# Mutating an antibody Fv against a Tenacibaculum ABM domain protein

The target is an ABM domain-containing protein from Tenacibaculum: MKKVIIVHLEIKQESRESFMKETFSITSKSKEEIGCLEYNVLENCYSENKFMIYEVYENNKAFDDHKESEHYKKYISFVMPILAKEPVIEIY

The starting Fv, with heavy (HC) and light (LC) chains each numbered sequentially: VH: QVQLVQSGAEVKKPGSSVKVSCKASGGTFRRYVISWVRQAPGQGLEWMGGIITRSGTANYAQKFQGRVTITADESTSTAYMELSSLRSEDTAVYYCARGPLYGASIQFWGQGTLVTVSS VL: DIVMTQSPDSLAVSLGERATINCKSSQSYIDDLLQRPGLAWYQQKPGQPPKLLIYWASNRASGVPDRFSGSGSGTDFTLTISSLQAEDVAVYYCQQNNDGIITFGQGTKVEIK

Co-folded model of the target and the binder:
Amino acid sequence: MKKVIIVHLEIKQESRESFMKETFSITSKSKEEIGCLEYNVLENCYSENKFMIYEVYENNKAFDDHKESEHYKKYISFVMPILAKEPVIEIY
Amino acid sequence: QVQLVQSGAEVKKPGSSVKVSCKASGGTFRRYVISWVRQAPGQGLEWMGGIITRSGTANYAQKFQGRVTITADESTSTAYMELSSLRSEDTAVYYCARGPLYGASIQFWGQGTLVTVSS
Amino acid sequence: DIVMTQSPDSLAVSLGERATINCKSSQSYIDDLLQRPGLAWYQQKPGQPPKLLIYWASNRASGVPDRFSGSGSGTDFTLTISSLQAEDVAVYYCQQNNDGIITFGQGTKVEIK
Repeated sequence: MKKVIIVHLEIKQESRESFMKETFSITSKSKEEIGCLEYNVLENCYSENKFMIYEVYENNKAFDDHKESEHYKKYISFVMPILAKEPVIEIY
Repeated sequence: QVQLVQSGAEVKKPGSSVKVSCKASGGTFRRYVISWVRQAPGQGLEWMGGIITRSGTANYAQKFQGRVTITADESTSTAYMELSSLRSEDTAVYYCARGPLYGASIQFWGQGTLVTVSS
Repeated sequence: DIVMTQSPDSLAVSLGERATINCKSSQSYIDDLLQRPGLAWYQQKPGQPPKLLIYWASNRASGVPDRFSGSGSGTDFTLTISSLQAEDVAVYYCQQNNDGIITFGQGTKVEIK
């Protein structure tokens, strides 16, 4: 029933500061969603600018609600231009 | 670095089958899609199908449904494409290629395998 | 399956001039996860496998020169080479990924005029 999302991101160095700021914002707003159980941003300690976002939602509807949110849509529009390569996404 | 190495060229008779291998190295095998794309001489690119390496779930282009089988062996990091009931128009270079589970990009391509079908 | 139609089939452009290639899909598709069209552009030179240029309609792949750009939405997409170089002589393909089903355009040959 729980939905687990793992997103692997590689960020252009010149965009690191704005990435950290905007990712903190979406983290905060996502944690306010009733069905969002976890939202954690991790950086690979051996590879600067390689991040993983670990997300857990109560069920499919909770994840669908997240994808329809304004903070999600805003974040996707922000982050896509600053990626060094296409993200790797895993859904369980 | 990610590398896809395919099996060598083959010459086949009409009505037979061919199985092309694609060994992946230099990266994680389980988190991607391995696609098979062919290109007949002087022609464009034609997607045949792909396999989600983690689950073994394969999808096929409608044109090849029933004639193509795509499989993966995680223990050897190798994907396979088998095309049956070969015809002369199946003469082509066959590429394996790796892309993400969710996305549009096919960034890593094998060197290609020429399959020639002639009597 | 989706049909991807490129225009023109071939194109001759003077060095340093703009080349424009259009791609039209028979069906619009936006992935709700990515919020982007599953649309990519590839360059292929003789005897080589294709090389990724653009993904998600407008994102330039790593190592691709700034002169390459992609645009468009819905069913209509464009690849632009702002200042054609000699090494840009190739066949170009658009490609759509519609929920795991991939379709290529027929290709556009770009030559130096």

Every structure and outcome here comes from computation rather than measurement.

## Step 1: LC I30Y

LC I30, in CDR-L1, has no stable contact with the target. Its mutation to tyrosine is favored by the calculation, and this design becomes the reference for further mutations. The tyrosine makes no lasting contact either, so the benefit may be indirect: among other shifts, nearby LC L33 now rests against target F63 and K67.

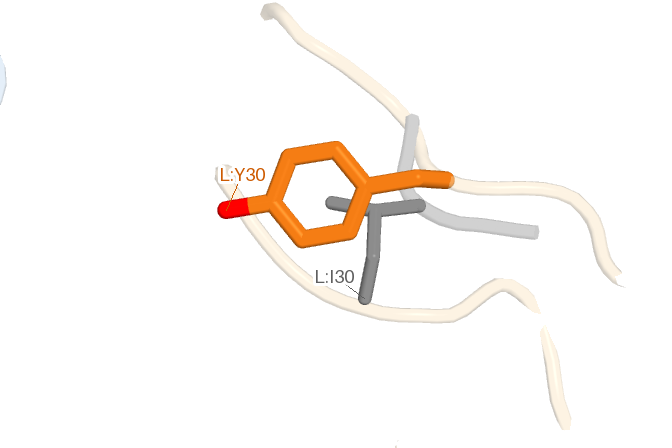
LC I30Y, with the old side chain gray and the new orange; target residues, blue in close-ups, are too distant to appear. Throughout, dashed lines are the polar contacts of just the one model drawn; the text goes by what most predictions agree on, which may be fewer bonds.

## Step 2: HC Y102V and LC L33S

HC Y102, in CDR-H3, lies against target I89 and I91. LC L33 touches target F63, K67 and I89, and its backbone hydrogen-bonds to Y72. With valine and serine in their places, predicted affinity falls sharply, and the reference stands. No reliable pose emerges. Shrinking two side chains on one hydrophobic patch is a plausible cause, though their effects cannot be separated.

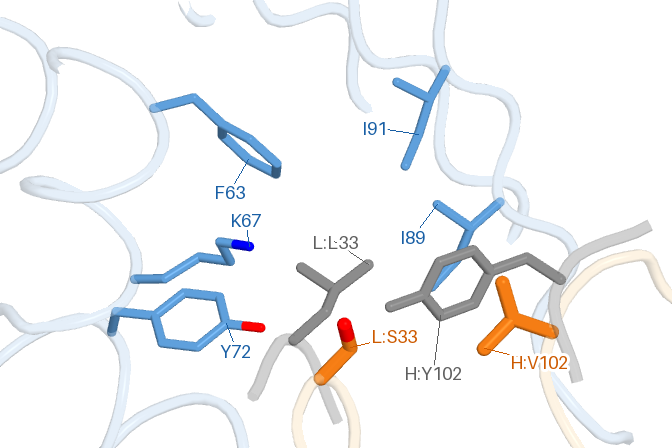
LC L33S and HC Y102V beside target F63, K67, Y72, I89 and I91.

## Step 3: HC L101A and LC L33W

HC L101, which grazes target I89 and E90, becomes alanine, while LC L33 on the hydrophobic patch becomes tryptophan. The pair is disfavored and dropped. Tryptophan additionally reaches target I5 and I91, but the alanine is out of contact and LC L34 loses target M80. The larger ring may displace its own loop.

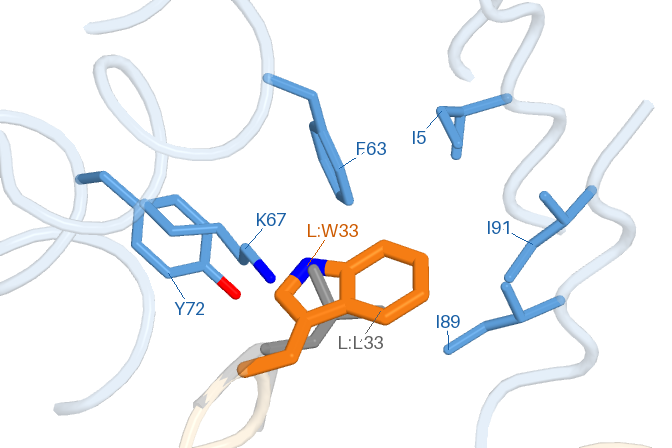
LC L33W among target I5, F63, K67, Y72, I89 and I91.

## Step 4: HC R54Q

HC R54, in CDR-H2, forms a salt bridge with target E90 and both touches and hydrogen-bonds to Y92. Glutamine leaves predicted affinity about the same, so the reference is kept. The new residue holds none of these contacts, suggesting that they contribute little.

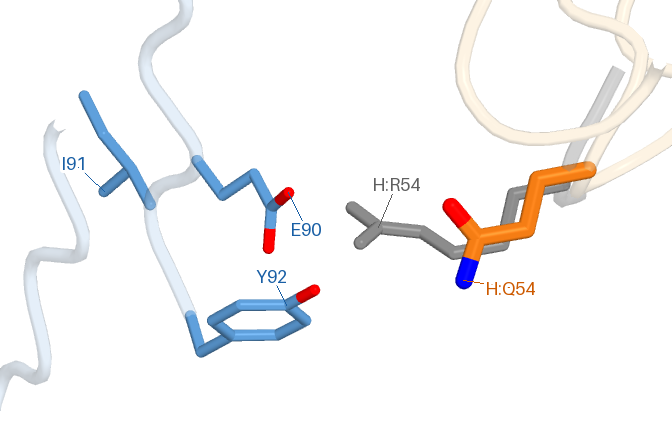
HC R54Q near target E90, I91 and Y92.

## Step 5: HC R54I and LC D32E

HC R54 now becomes isoleucine. LC D32, which pairs with target K67 and sits near the like-charged D64, becomes glutamate. The predicted effect is negative, and neither is retained. Both new side chains lack stable contacts. Since losing the arginine was tolerated before, the broken K67 salt bridge is the likelier cause, although isoleucine could carry its own cost.

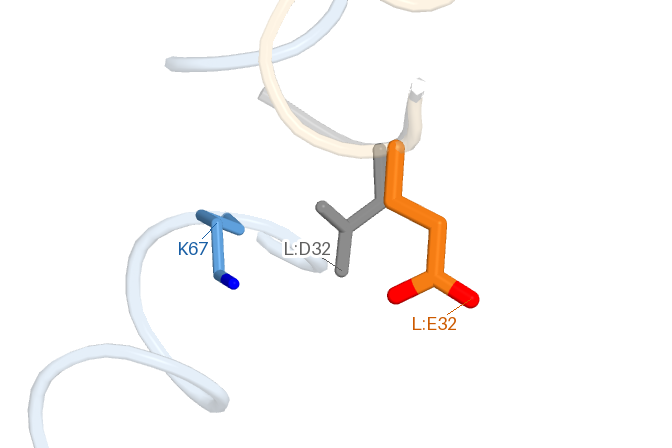
LC D32E beside target K67.

## Step 6: LC Q35K

LC Q35, in CDR-L1, hydrogen-bonds to the backbone of target K67 and leans on I76. With lysine here, the design is predicted to bind better and becomes the reference. Lysine preserves both interactions, adds packing against target Y72 and forms a salt bridge with E68. Its long hydrocarbon stem and positive tip appear to suit this mixed surface.

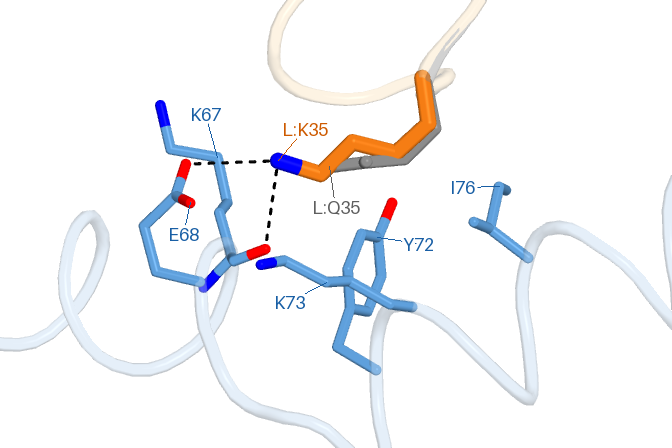
LC Q35K with target K67, E68, Y72, K73 and I76.

## Step 7: LC K35S

Serine replaces the lysine that spans target K67, E68, Y72 and I76. The calculation strongly disfavors this, so lysine stays. The complex cannot be modelled with confidence; serine is probably too short to reach the partners available to glutamine and lysine.

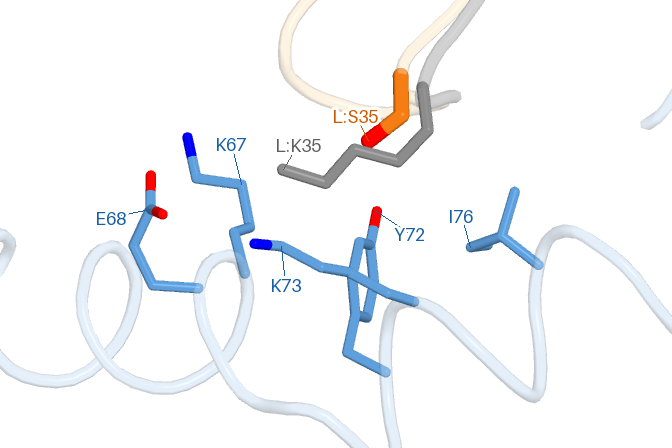
LC K35S with target K67, E68, Y72, K73 and I76.

## Step 8: HC P100K

HC P100, in CDR-H3, only brushes target E86. The lysine variant is predicted to bind far worse and is discarded. Although lysine contacts target E86, P87 and V88, LC Y55 loses its hydrogen bond to the E86 backbone and LC L33 leaves F63. Proline's rigid ring may maintain a loop shape that the wider interface needs.

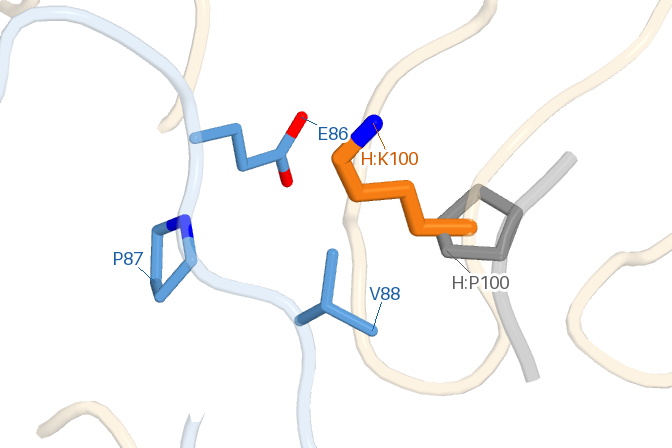
HC P100K beside target E86, P87 and V88.

## Step 9: LC Y55K

The framework residue LC Y55 rests against target E86 and hydrogen-bonds to its backbone. With lysine, predicted affinity falls steeply, and tyrosine remains. A salt bridge to E86 replaces the backbone bond, while LC N59 loses its bond to the backbone of target M80. An exposed charge pair apparently cannot make up for the tyrosine's fit.

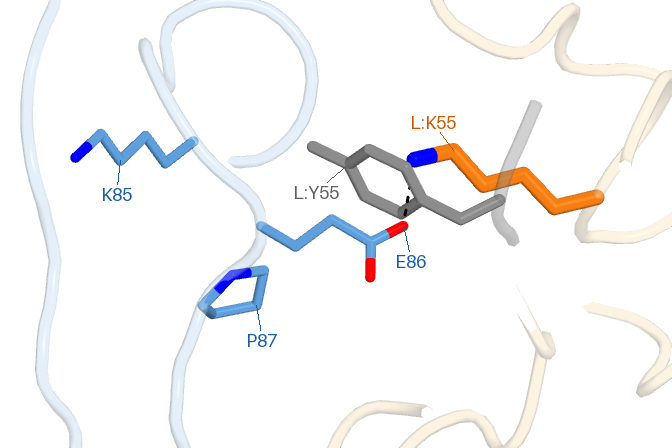
LC Y55K beside target K85, E86 and P87.

## Step 10: HC I106L

HC I106, in CDR-H3, makes no persistent target contact. The predicted effect of leucine is neutral, leaving the reference unchanged. Leucine also stays clear of the target, which probably explains why this conservative swap matters little.

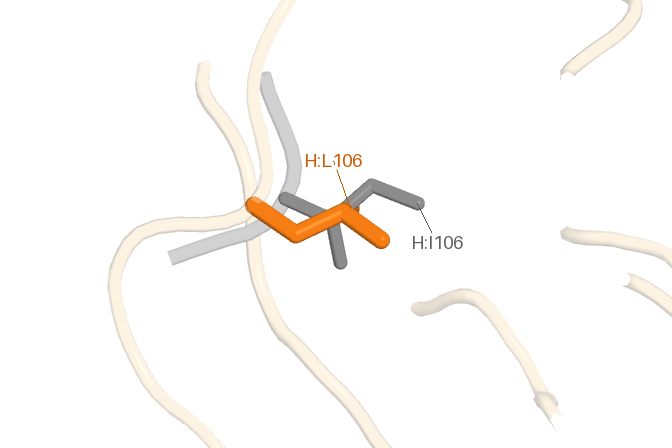
HC I106L, with no target residue near enough to draw.

## Step 11: LC L34Y and LC Y55S

LC L34, which touches target M80, becomes tyrosine, and LC Y55, the partner of target E86, becomes serine. This design is predicted to bind worse and is set aside. The new tyrosine extends to target P87 and I89, but serine loses hold of E86. That loss may outweigh the added packing, though the step isolates neither mutation.

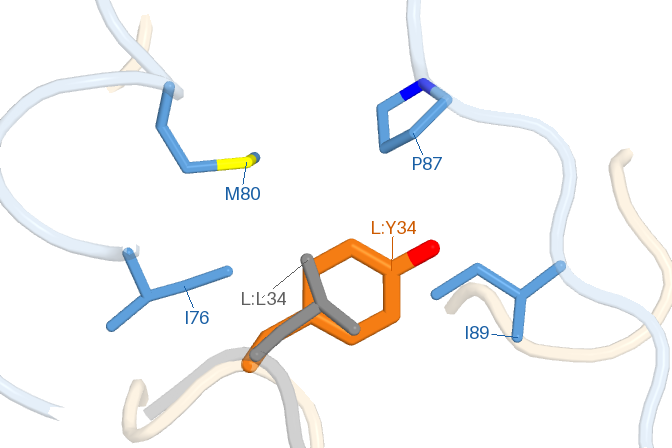
LC L34Y among target I76, M80, P87 and I89.

## Step 12: HC R31A and HC G103H

Alanine replaces HC R31, a CDR-H1 residue salt-bridged to target E90, and histidine replaces HC G103, which skims target E86. The predicted effect is strongly negative, and both are rejected. Without a trustworthy pose, the cause is uncertain: the missing charge pair, crowding in CDR-H3, or both.

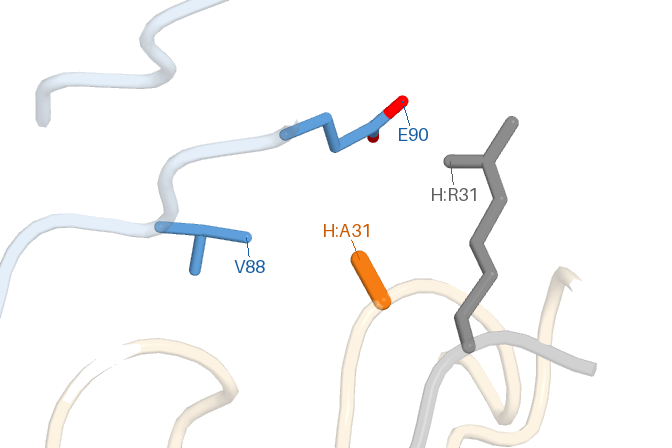
HC R31A near target V88 and E90.

## Step 13: LC G38A

LC G38, in CDR-L1, has no regular contact with the target. Predicted affinity is essentially unchanged with alanine, so the reference keeps glycine. The added methyl group finds no target partner and seems simply to be tolerated.

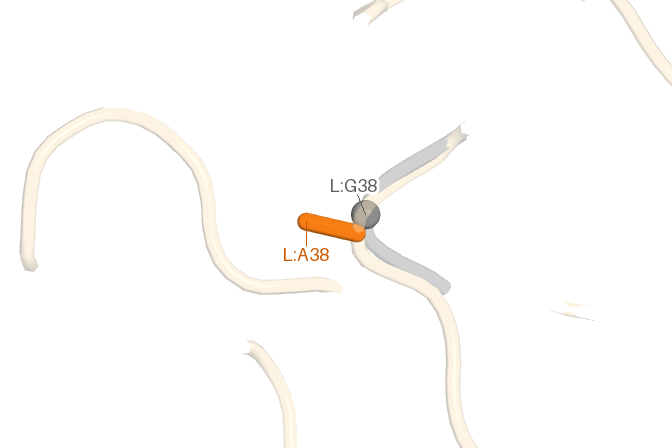
LC G38A, with no target residue within drawing range.

## Step 14: HC L101I and HC Y102V

HC L101, without a stable contact in this reference, becomes isoleucine, while HC Y102, covering target I89 and I91, becomes valine. The pair is heavily disfavored and is not carried forward. Isoleucine only grazes I89, valine keeps I89 but misses I91, and LC L34 loses target M80. Both designs containing HC Y102V fare much worse, hinting that the ring's reach matters, although each has a second mutation.

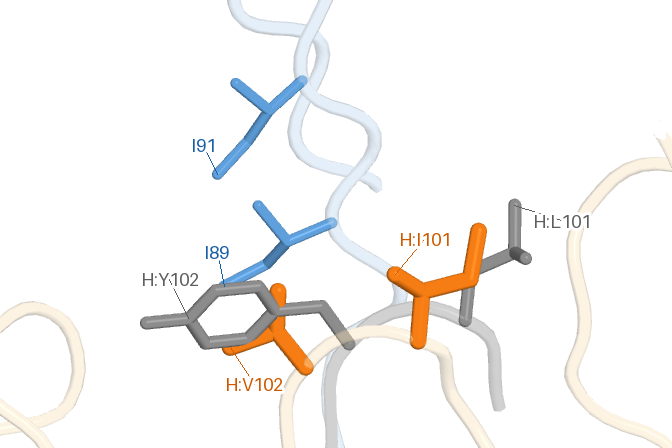
HC Y102V and HC L101I beside target I89 and I91.

## Step 15: LC Y55W

Tryptophan replaces LC Y55, which lies on target E86 and bonds to its backbone. Predicted affinity falls, and the reference holds. The larger ring spreads over target L83, K85, E86 and P87, and CDR-H3 gains hydrogen bonds to E86. However, the tyrosine's bond disappears, and LC L33 and L34 lose packing. Extra bulk here may unseat CDR-L1.

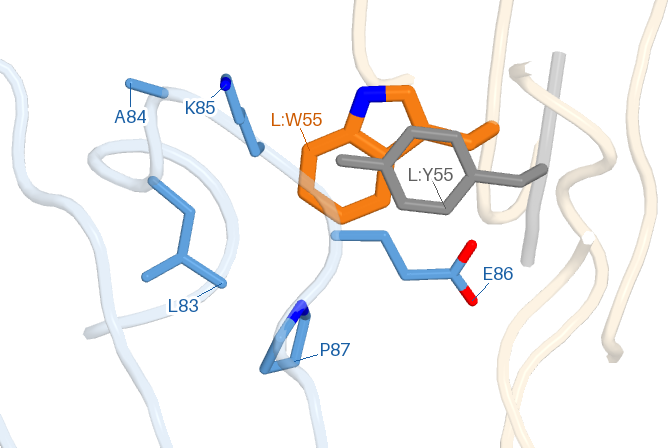
LC Y55W with target L83, A84, K85, E86 and P87.

## Step 16: LC D31S and LC G38A

LC D31 becomes serine and LC G38 becomes alanine; neither original residue consistently touches the target. Predicted affinity rises, making this the reference. The new residues also stay off the target, but contacts shift elsewhere. HC R31 packs against target E90, the HC A104 backbone bonds to E86, LC L33 trades K67 for I91, and LC K35 releases I76. Because LC G38A alone was neutral, the gain probably comes from LC D31S or the combination, perhaps through altered loop shape or charge.

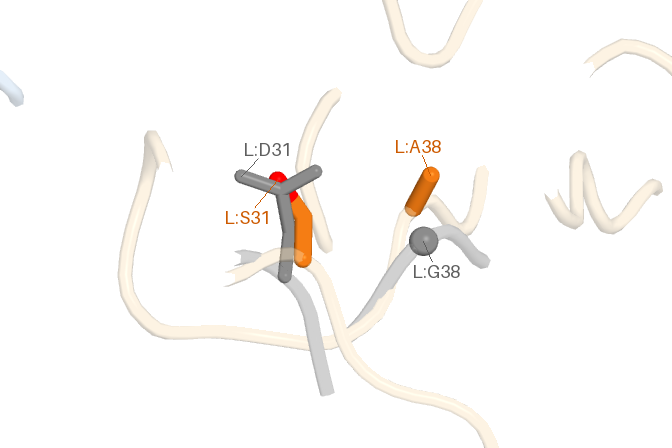
LC D31S and LC G38A, with no target residue close enough to show.

## The final design

The best design overall carries LC I30Y, D31S, Q35K and G38A: VH: QVQLVQSGAEVKKPGSSVKVSCKASGGTFRRYVISWVRQAPGQGLEWMGGIITRSGTANYAQKFQGRVTITADESTSTAYMELSSLRSEDTAVYYCARGPLYGASIQFWGQGTLVTVSS VL: DIVMTQSPDSLAVSLGERATINCKSSQSYYSDLLKRPALAWYQQKPGQPPKLLIYWASNRASGVPDRFSGSGSGTDFTLTISSLQAEDVAVYYCQQNNDGIITFGQGTKVEIK

All four mutations lie in CDR-L1. The design is predicted to bind far better than the starting Fv, and its interface is modelled with confidence.

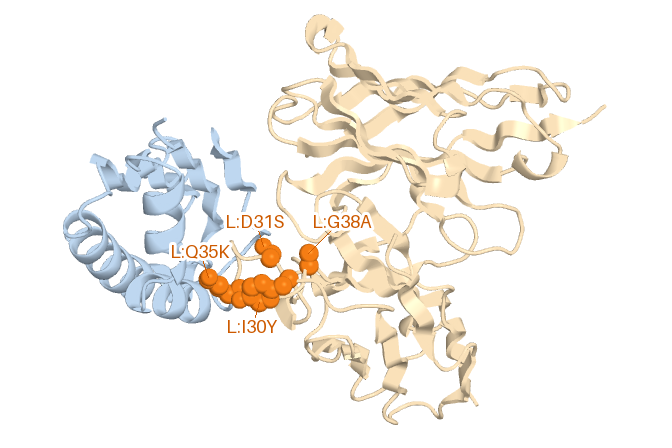
The final complex, with the target pale blue, the binder pale orange and the mutated side chains as orange spheres.

## What this target wants from a binder

The predictions favor well-fitted hydrophobic side chains over target F63, I89 and I91: leucine at LC 33 and tyrosine at HC 102. Alongside them, LC L34, R36, W56 and N59 gather around target M80.

They also favor complementary charges with suitable reach. Lysine at LC 35, facing target E68, has the clearest support. Aspartate at LC 32, facing target K67, and arginine at HC 31, facing target E90, are supported only by paired mutations.

Around target E86, the calculation prefers proline at HC 100 and tyrosine at LC 55, with hydrogen bonds supplied by HC A104, S105 and Q107 and by LC W56. Every tested replacement of LC Y55 appears in a disfavored design, yet the final model shows only its packing, so its shape may matter as much as its hydroxyl.

The predictions argue against shrinking the main contact residues, or adding bulk and charge merely to create contacts, since gains at one position often accompany losses at another. They leave room for change at HC 54 and HC 106, and suggest that CDR-L1 residues that stay off the target can still improve how their neighbors fit.